# A minibinder against a Pseudomonas NUDIX domain-containing protein

The target is a NUDIX domain-containing protein from an unclassified Pseudomonas.

Target sequence: MTASNAGLRKSPSKKHRATIIFLRGGKILFVRKRHAKWNLPGGRVEEDETPVKAAYREMTEETGITLGHVFYISEYKHDDVIHRLFESTISLPKGPQPRNEIVECRWLTLQELKGSNVNSSGRPLLKRWMDDAA

Starting binder: NDFKRELERLLDGMSPKVKKKFEKLAKKYGLFPTVPENGDPEFLRRFMRHARKLVRKAEEEAQ

Modelled complex:
């Protein structure tokens, strides 16, 4: 048997994550799993999937939101995860609903985030987004 | 309108090699999954900024 994608998937390697800054009215959407810190919506980019497809899929799976359009910001490495960072705004009138592993969704301003228990990747990713928007 | 003309100028300004790279990047990162239509001016500005960024990346990768 020749070497295949299955063999590459078994190797310990960096994971690509589609990570979404979803904006509405000066607030950014955060999600939380049970017993976890607040995190930006997102998840692993699957083997046969582009980062943008993963962004659309993960947002729906975690929150039920159908994104209308996403803009790619940059990649950002944090620990063993390569974040493919996207920004988006609501294009369909549907509010978030916690789904699958998500127990809570919350809209937070940057000020409110200062007092929030945010995953260690969150603030660096937000800085990246703010620098790109400037 | 100014947005459509600006976008056409950007697309037409690329060599075939750069355009091929740009199209691959745009698909990978979702710049054109839908054609922007009745655009809020801020959305259109963000669209063009991201499009120009991908052109620069395509130029770098086509070297």
């Amino acid at each position: 048997m020749t070497a295949s994608n299955a063999g590459l998937r078994k190797s310990p390697s960096k994971k690509h994550r589609a990570t979404i800054i979803f904006l509405r009215g000066g607030k950014i959407l955060f999600v939380r799993k049970r017993h976890a810190k607040w995190n930006l919506p997102g998840g692993r980019v699957e083997e046969d999937e582009t980062p943008v497809k993963a962004a659309y899929r993960e947002m729906t799976e975690e929150t039920g939101i159908t994104l209308g359009h996403v803009f790619y910001i940059s990649e950002y490495k944090h620990d063993d995860v390569i974040h493919r960072l996207f920004e988006s705004t609501i294009s369909l009138p549907k509010g978030p609903q916690p789904r699958n592993e998500i127990v809570e969704c919350r809209w937070l301003t940057l000020q409110e985030l200062k007092g929030s228990n945010v995953n260690s990747s969150g603030r660096p990713l937000l800085k990246r987004w703010m620098d790109d928007a400037a | 309108n100014d947005f459509k003309r600006e976008l056409e100028r950007l697309l037409d300004g690329m060599s075939p090699k750069v355009k091929k790279k740009f199209e691959k990047l745009a698909k990978k990162y979702g710049l054109f999954p839908t054609v922007p239509e009745n655009g809020d001016p801020e959305f259109l500005r963000r669209f063009m900024r991201h499009a120009r960024k991908l052109v620069r990346k395509a130029e770098e990768e086509a070297q």

All structures and binding outcomes here come from prediction, and none has been measured.

## Helices 2 and 3 at the target surface

H50N, in the binder's helix 3, is expected to enhance affinity greatly. The starting binder has no reliable placement on the target, whereas Asn50 rests against target Phe71 and hydrogen-bonds to the backbone of Tyr72. A short amide plausibly suits the exposed backbone of this strand. This design becomes the parent sequence, the best so far, on which new designs are built and against which they are judged.

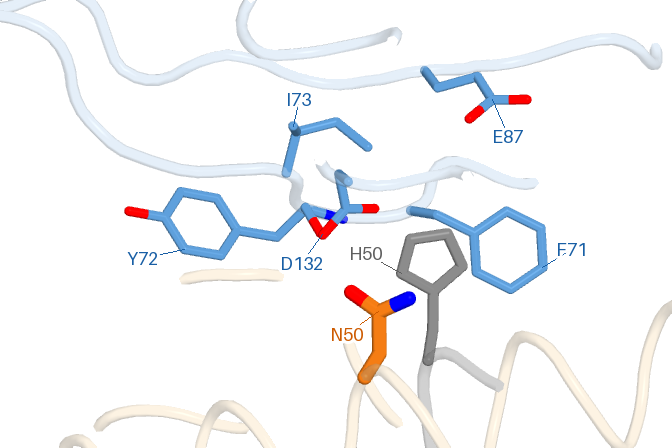
H50N near target Phe71 and Tyr72, with the old side chain gray, the new one orange and target residues blue. Each close-up shows one of several predicted models, with close polar atoms joined by dashes; only those that persist from model to model count as bonds in the text.

Pairing R49Y with L54I in helix 3 is expected to reduce affinity sharply. In the parent sequence, Arg49 hydrogen-bonds to the backbone of target Asp132, and Leu54 lies against target Tyr72. The new design cannot be placed with confidence, so its contacts offer no explanation.

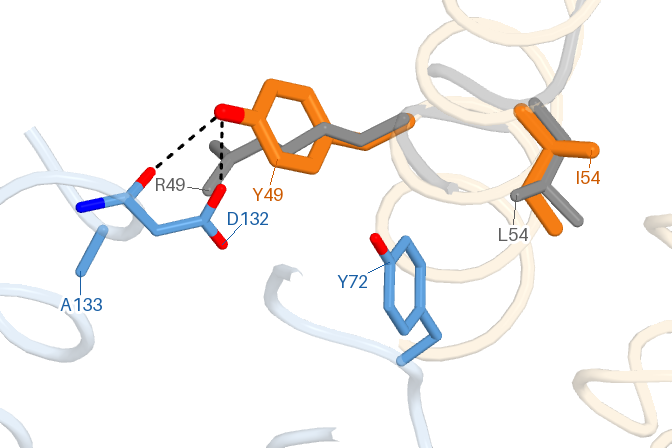
R49Y and L54I with target Tyr72, Asp132 and Ala133.

With K28M in helix 2 and N50Q in helix 3, expected affinity is reduced. Met28 keeps the lysine's contact with target Pro51 and its backbone bond to Val52, while removing a positive charge near target Arg84. Gln50 meets target Phe71 and Tyr72 but loses the hydrogen bond to the strand, perhaps because its amide reaches too far.

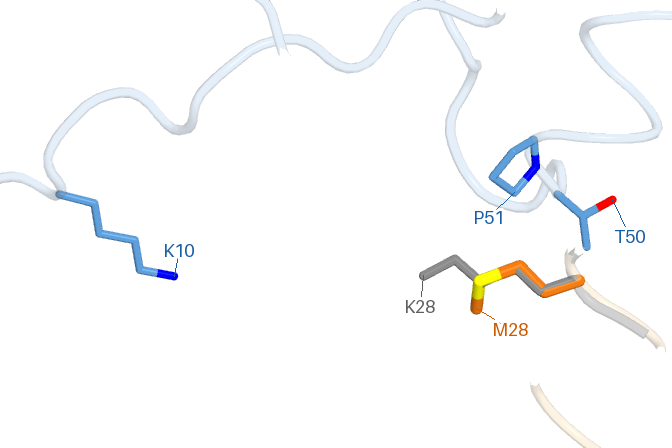
K28M beside target Thr50 and Pro51.

K28F and N50W, at the same positions, are expected to reduce affinity greatly. No dependable binding mode remains, where the parent sequence engages target Pro51, Val52, Phe71 and Tyr72 through these residues. The rings may be too bulky, though neither is tested alone.

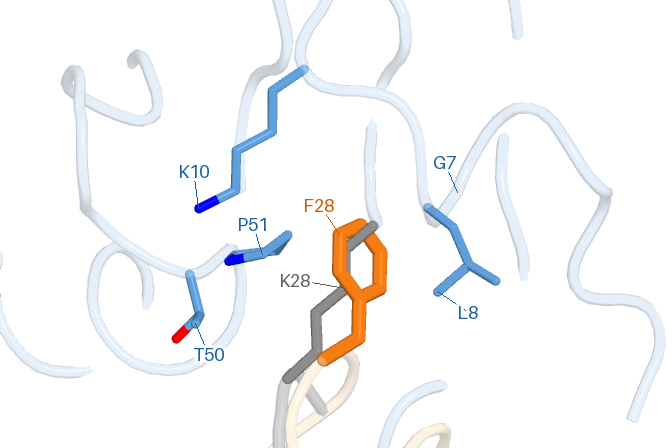
K28F near target Lys10, Thr50 and Pro51.

## The loop and the edges of the interface

T34G in the binder's loop, together with K57I in helix 3, is expected to enhance affinity. Gly34 brushes target His69, where threonine had no stable contact, and the backbone of binder Leu31 gains a hydrogen bond to that histidine. Ile57 gives up a salt bridge to target Glu75 but also removes a like charge near Arg84. Packing of binder Tyr29 against target Arg84, and of binder Lys53 against target Ile73, is lost. Glycine's flexibility may help the loop settle, but the credit cannot be divided. Both replacements enter the parent sequence.

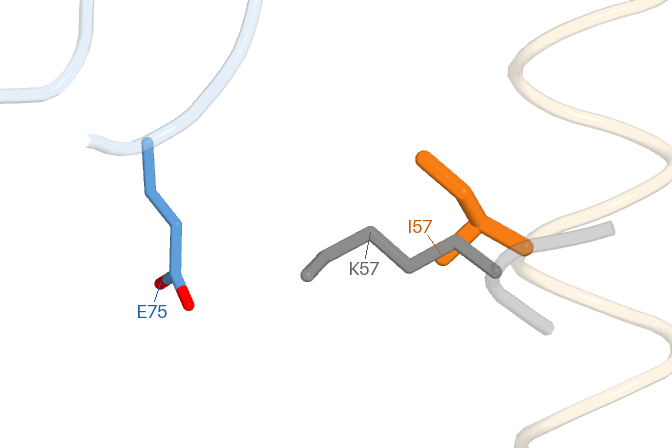
K57I with target Glu75.

A large reduction in affinity is expected from Y29N in helix 2 with G34R in the loop. Binder Tyr29 nestles among target Pro51, Tyr72 and Phe86 and hydrogen-bonds to Arg84, while Asn29 reaches only Tyr72. Arg34 finds no lasting partner, and binder Leu31 loses its bond to target His69. New helix 3 contacts with target Tyr72 and Ala133 apparently do not compensate.

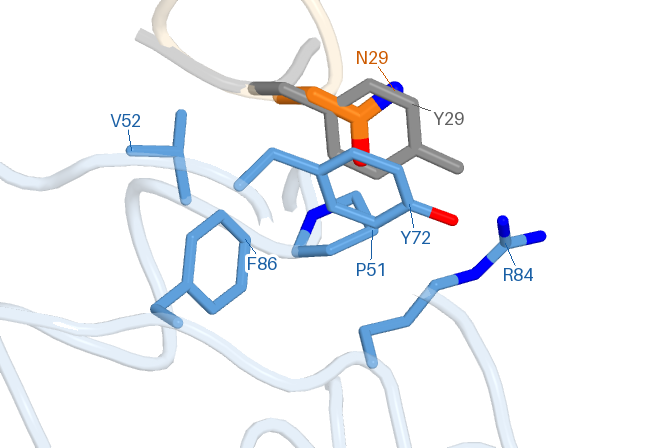
Y29N among target Pro51, Tyr72, Arg84 and Phe86.

E61L alone, near the end of helix 3, is expected to reduce affinity substantially. Neither side chain holds a contact with the target. Elsewhere, target His69 gains packing from binder Phe47 and loses its bond to binder Leu31. The effect seems indirect, and the contacts do not explain its size.

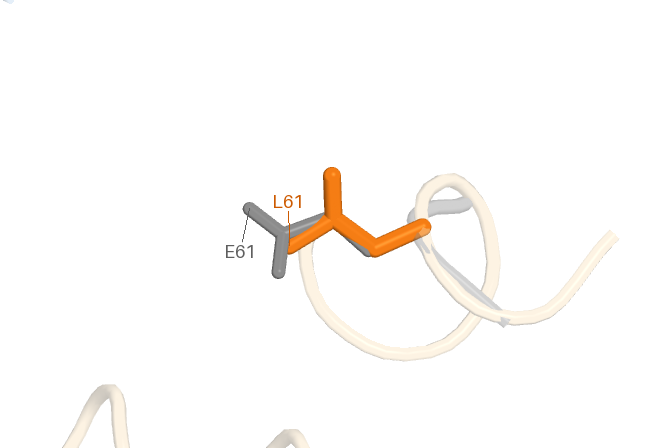
E61L, with no target residue close enough to draw.

When K28E is combined with R49Y, expected affinity drops steeply. Glu28 keeps the contacts with target Pro51 and Val52 and turns the like-charge pairing with Arg84 into a salt bridge. Tyr49 packs against and hydrogen-bonds to target Asp132, where arginine only grazed Ala133. These contacts look favorable and leave the result unexplained.

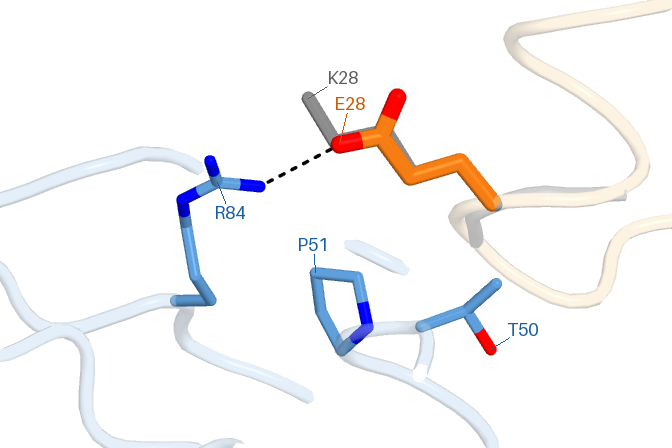
K28E with target Thr50, Pro51 and Arg84.

## Around target Phe71 and Tyr72

G34A in the loop and F47Q in helix 3 are expected to reduce affinity greatly. Gln47 settles against target Phe71, where phenylalanine lightly touched both His69 and Phe71, and binder Tyr29 regains packing with target Arg84. However, binder residues 31 and 34 let go of target His69, and binder Asn50 loses its hold on target Phe71 and Tyr72. These losses probably outweigh the gains.

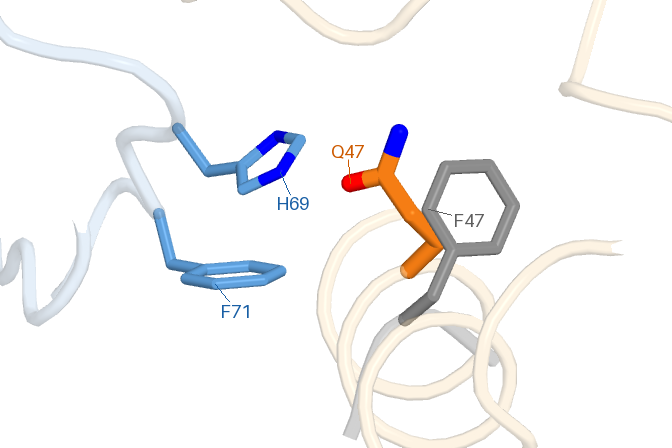
F47Q beside target His69 and Phe71.

The helix 3 pair F43H and L54Y is expected to reduce affinity sharply. Binder Phe43 sits against target His69, Phe71 and Ile90. The more polar His43 leaves Ile90, hydrogen-bonds to target His69 and Glu87, and reaches Ser88 and Thr89, while binder Tyr54 meets target Tyr72 more fully than leucine did. The whole binder shifts, gaining loop contacts but losing helix 2's grip on target Pro51 and Val52, which may be the main cost.

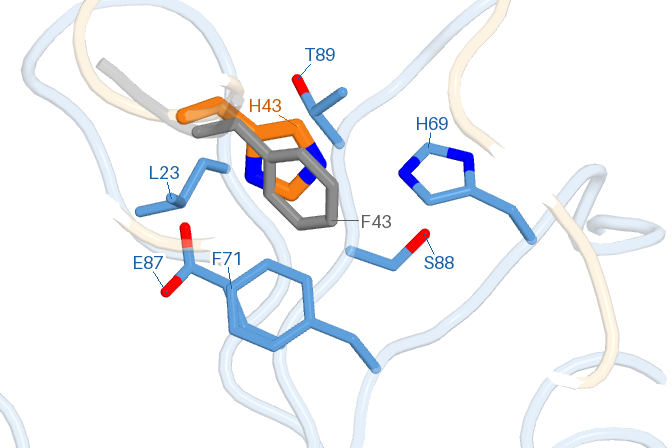
F43H near target His69, Phe71 and Glu87, with the old binder laid onto the new pose.

Reduced affinity is expected for Y29F in helix 2 with R46M in helix 3. Phe29 keeps the ring's packing but only leans on target Arg84, having no hydroxyl to bond with it. Met46 stays against target Phe71 and loses the salt bridge to Glu87. Although binder Pro33 gains a backbone bond to target His69, one or both of the lost polar contacts seem to matter.

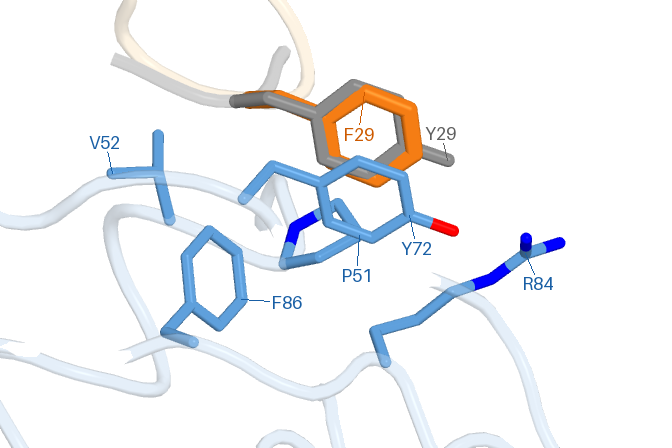
Y29F among target Pro51, Tyr72, Arg84 and Phe86.

On its own, K53Q in helix 3 is expected to reduce affinity greatly. Lys53 hydrogen-bonds to the backbones of target Tyr72 and Ile73 and forms a salt bridge with Asp132. Neutral glutamine keeps only the Ile73 bond, which suggests that a charged amine linking the strand to Asp132 is important.

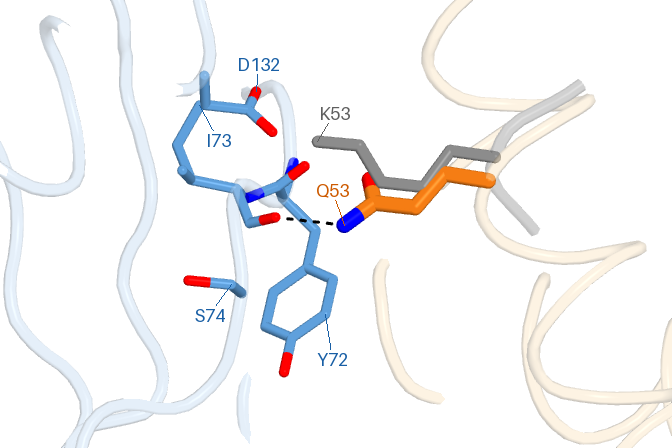
K53Q with target Tyr72, Ile73 and Asp132.

## Target His69 and the neighboring strand

E23D in helix 2, with P33E in the loop, is expected to enhance affinity. Residue 23 has no stable target contact before or after. Where Pro33 only skimmed target His69, the backbones of binder Glu33 and Gly34 now hydrogen-bond to it, replacing the bond from Leu31. Binder Phe47 also closes against His69. Removing proline's constraint may let the loop fit better, though E23D could contribute. The parent sequence takes both replacements.

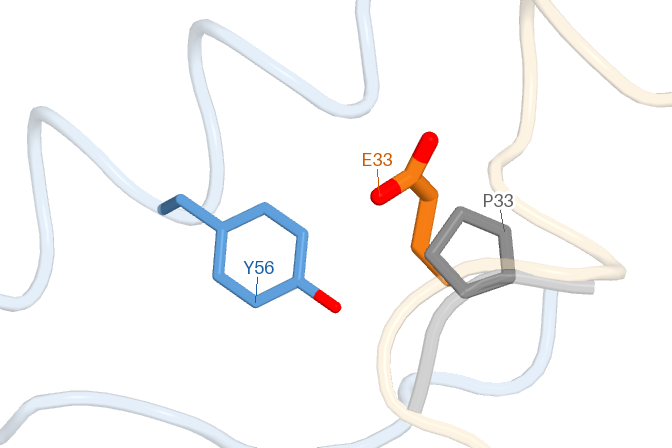
P33E with target Tyr56.

L31K in the loop and N50H in helix 3 bring a large expected reduction in affinity. Lys31, like leucine, hardly meets target His69. His50 keeps asparagine's contacts and adds packing against target Tyr72, and binder Phe47 reaches target Phe71, but binder Gly34 loses its bond to target His69. Either the larger ring or the new charge might unsettle the loop.

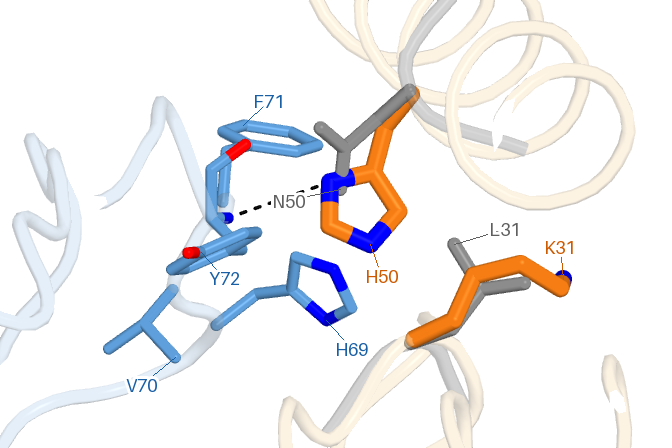
N50H and L31K along target His69, Val70, Phe71 and Tyr72.

Together, R49N and K53R in helix 3 are expected to reduce affinity. Asn49 loses a faint contact with target Ala133. Arg53 preserves the salt bridge to target Asp132 and the bond to Tyr72, but not the bond to Ile73. Its broad charged group may fit the strand less well than lysine's compact amine.

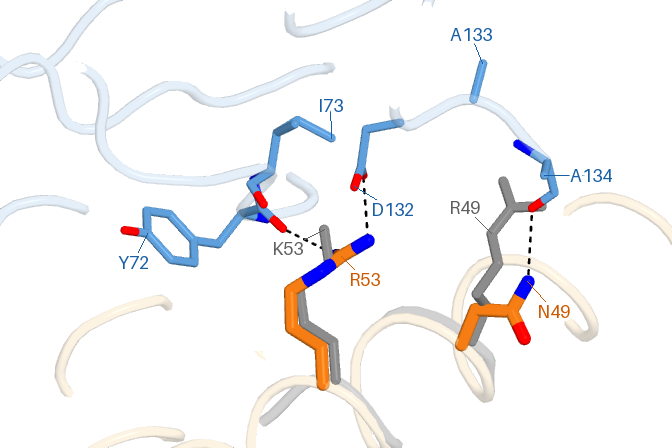
K53R and R49N near target Tyr72, Ile73, Asp132 and Ala133.

F43T alone is expected to reduce affinity steeply. Threonine only grazes target Phe71, where phenylalanine covered His69, Phe71 and Ile90. Binder Gly34 and Phe47 also lose their hold on target His69, so the ring probably supports its neighbors as well as covering this patch.

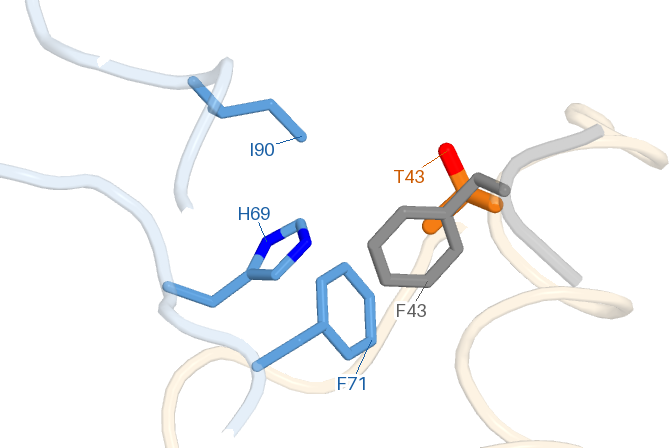
F43T with target His69, Phe71 and Ile90.

## The whole interface

The best design carries E23D, P33E, T34G, H50N and K57I, a combination expected to enhance affinity greatly over the start, and its interface is confidently predicted.

Final binder: NDFKRELERLLDGMSPKVKKKFDKLAKKYGLFEGVPENGDPEFLRRFMRNARKLVRIAEEEAQ

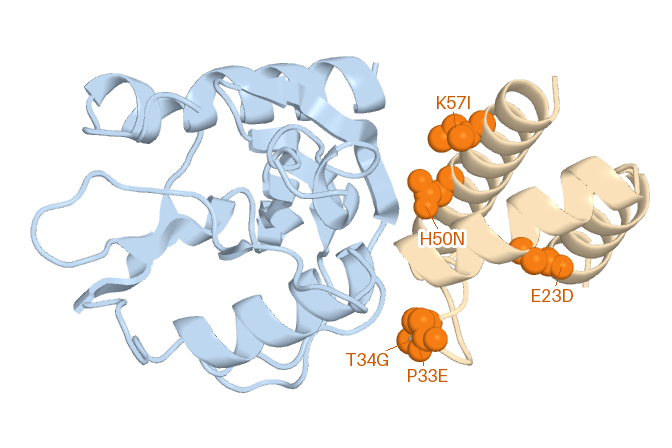
The final complex, with the target pale blue, the binder pale orange and side chains that differ from the start as orange spheres.

The predictions favor a binder that follows the target from His69 to Ile73, hydrogen-bonding to its backbone and covering its rings. On binder helix 3, they favor a compact asparagine at 50, a lysine at 53 that links the strand to target Asp132, and a nonpolar aromatic ring at 43. Single replacements support each of these choices.

The evidence for the other contact positions comes from paired replacements. It favors Tyr29 and Arg46, which combine packing with polar bonds to target Arg84 and Glu87 respectively, and Lys28 beside target Pro51 and Val52. It also favors Phe47 and a loop with Glu33 and Gly34, all engaging target His69. Binder Pro36 rests against target Ile90 but is never varied.

The predictions disfavor shrinking the aromatic residues, enlarging position 50 or the glycine at 34, and neutralizing Lys53. They also caution against assuming that an added salt bridge will help, or that a residue away from the interface, such as binder Glu61, is free to change.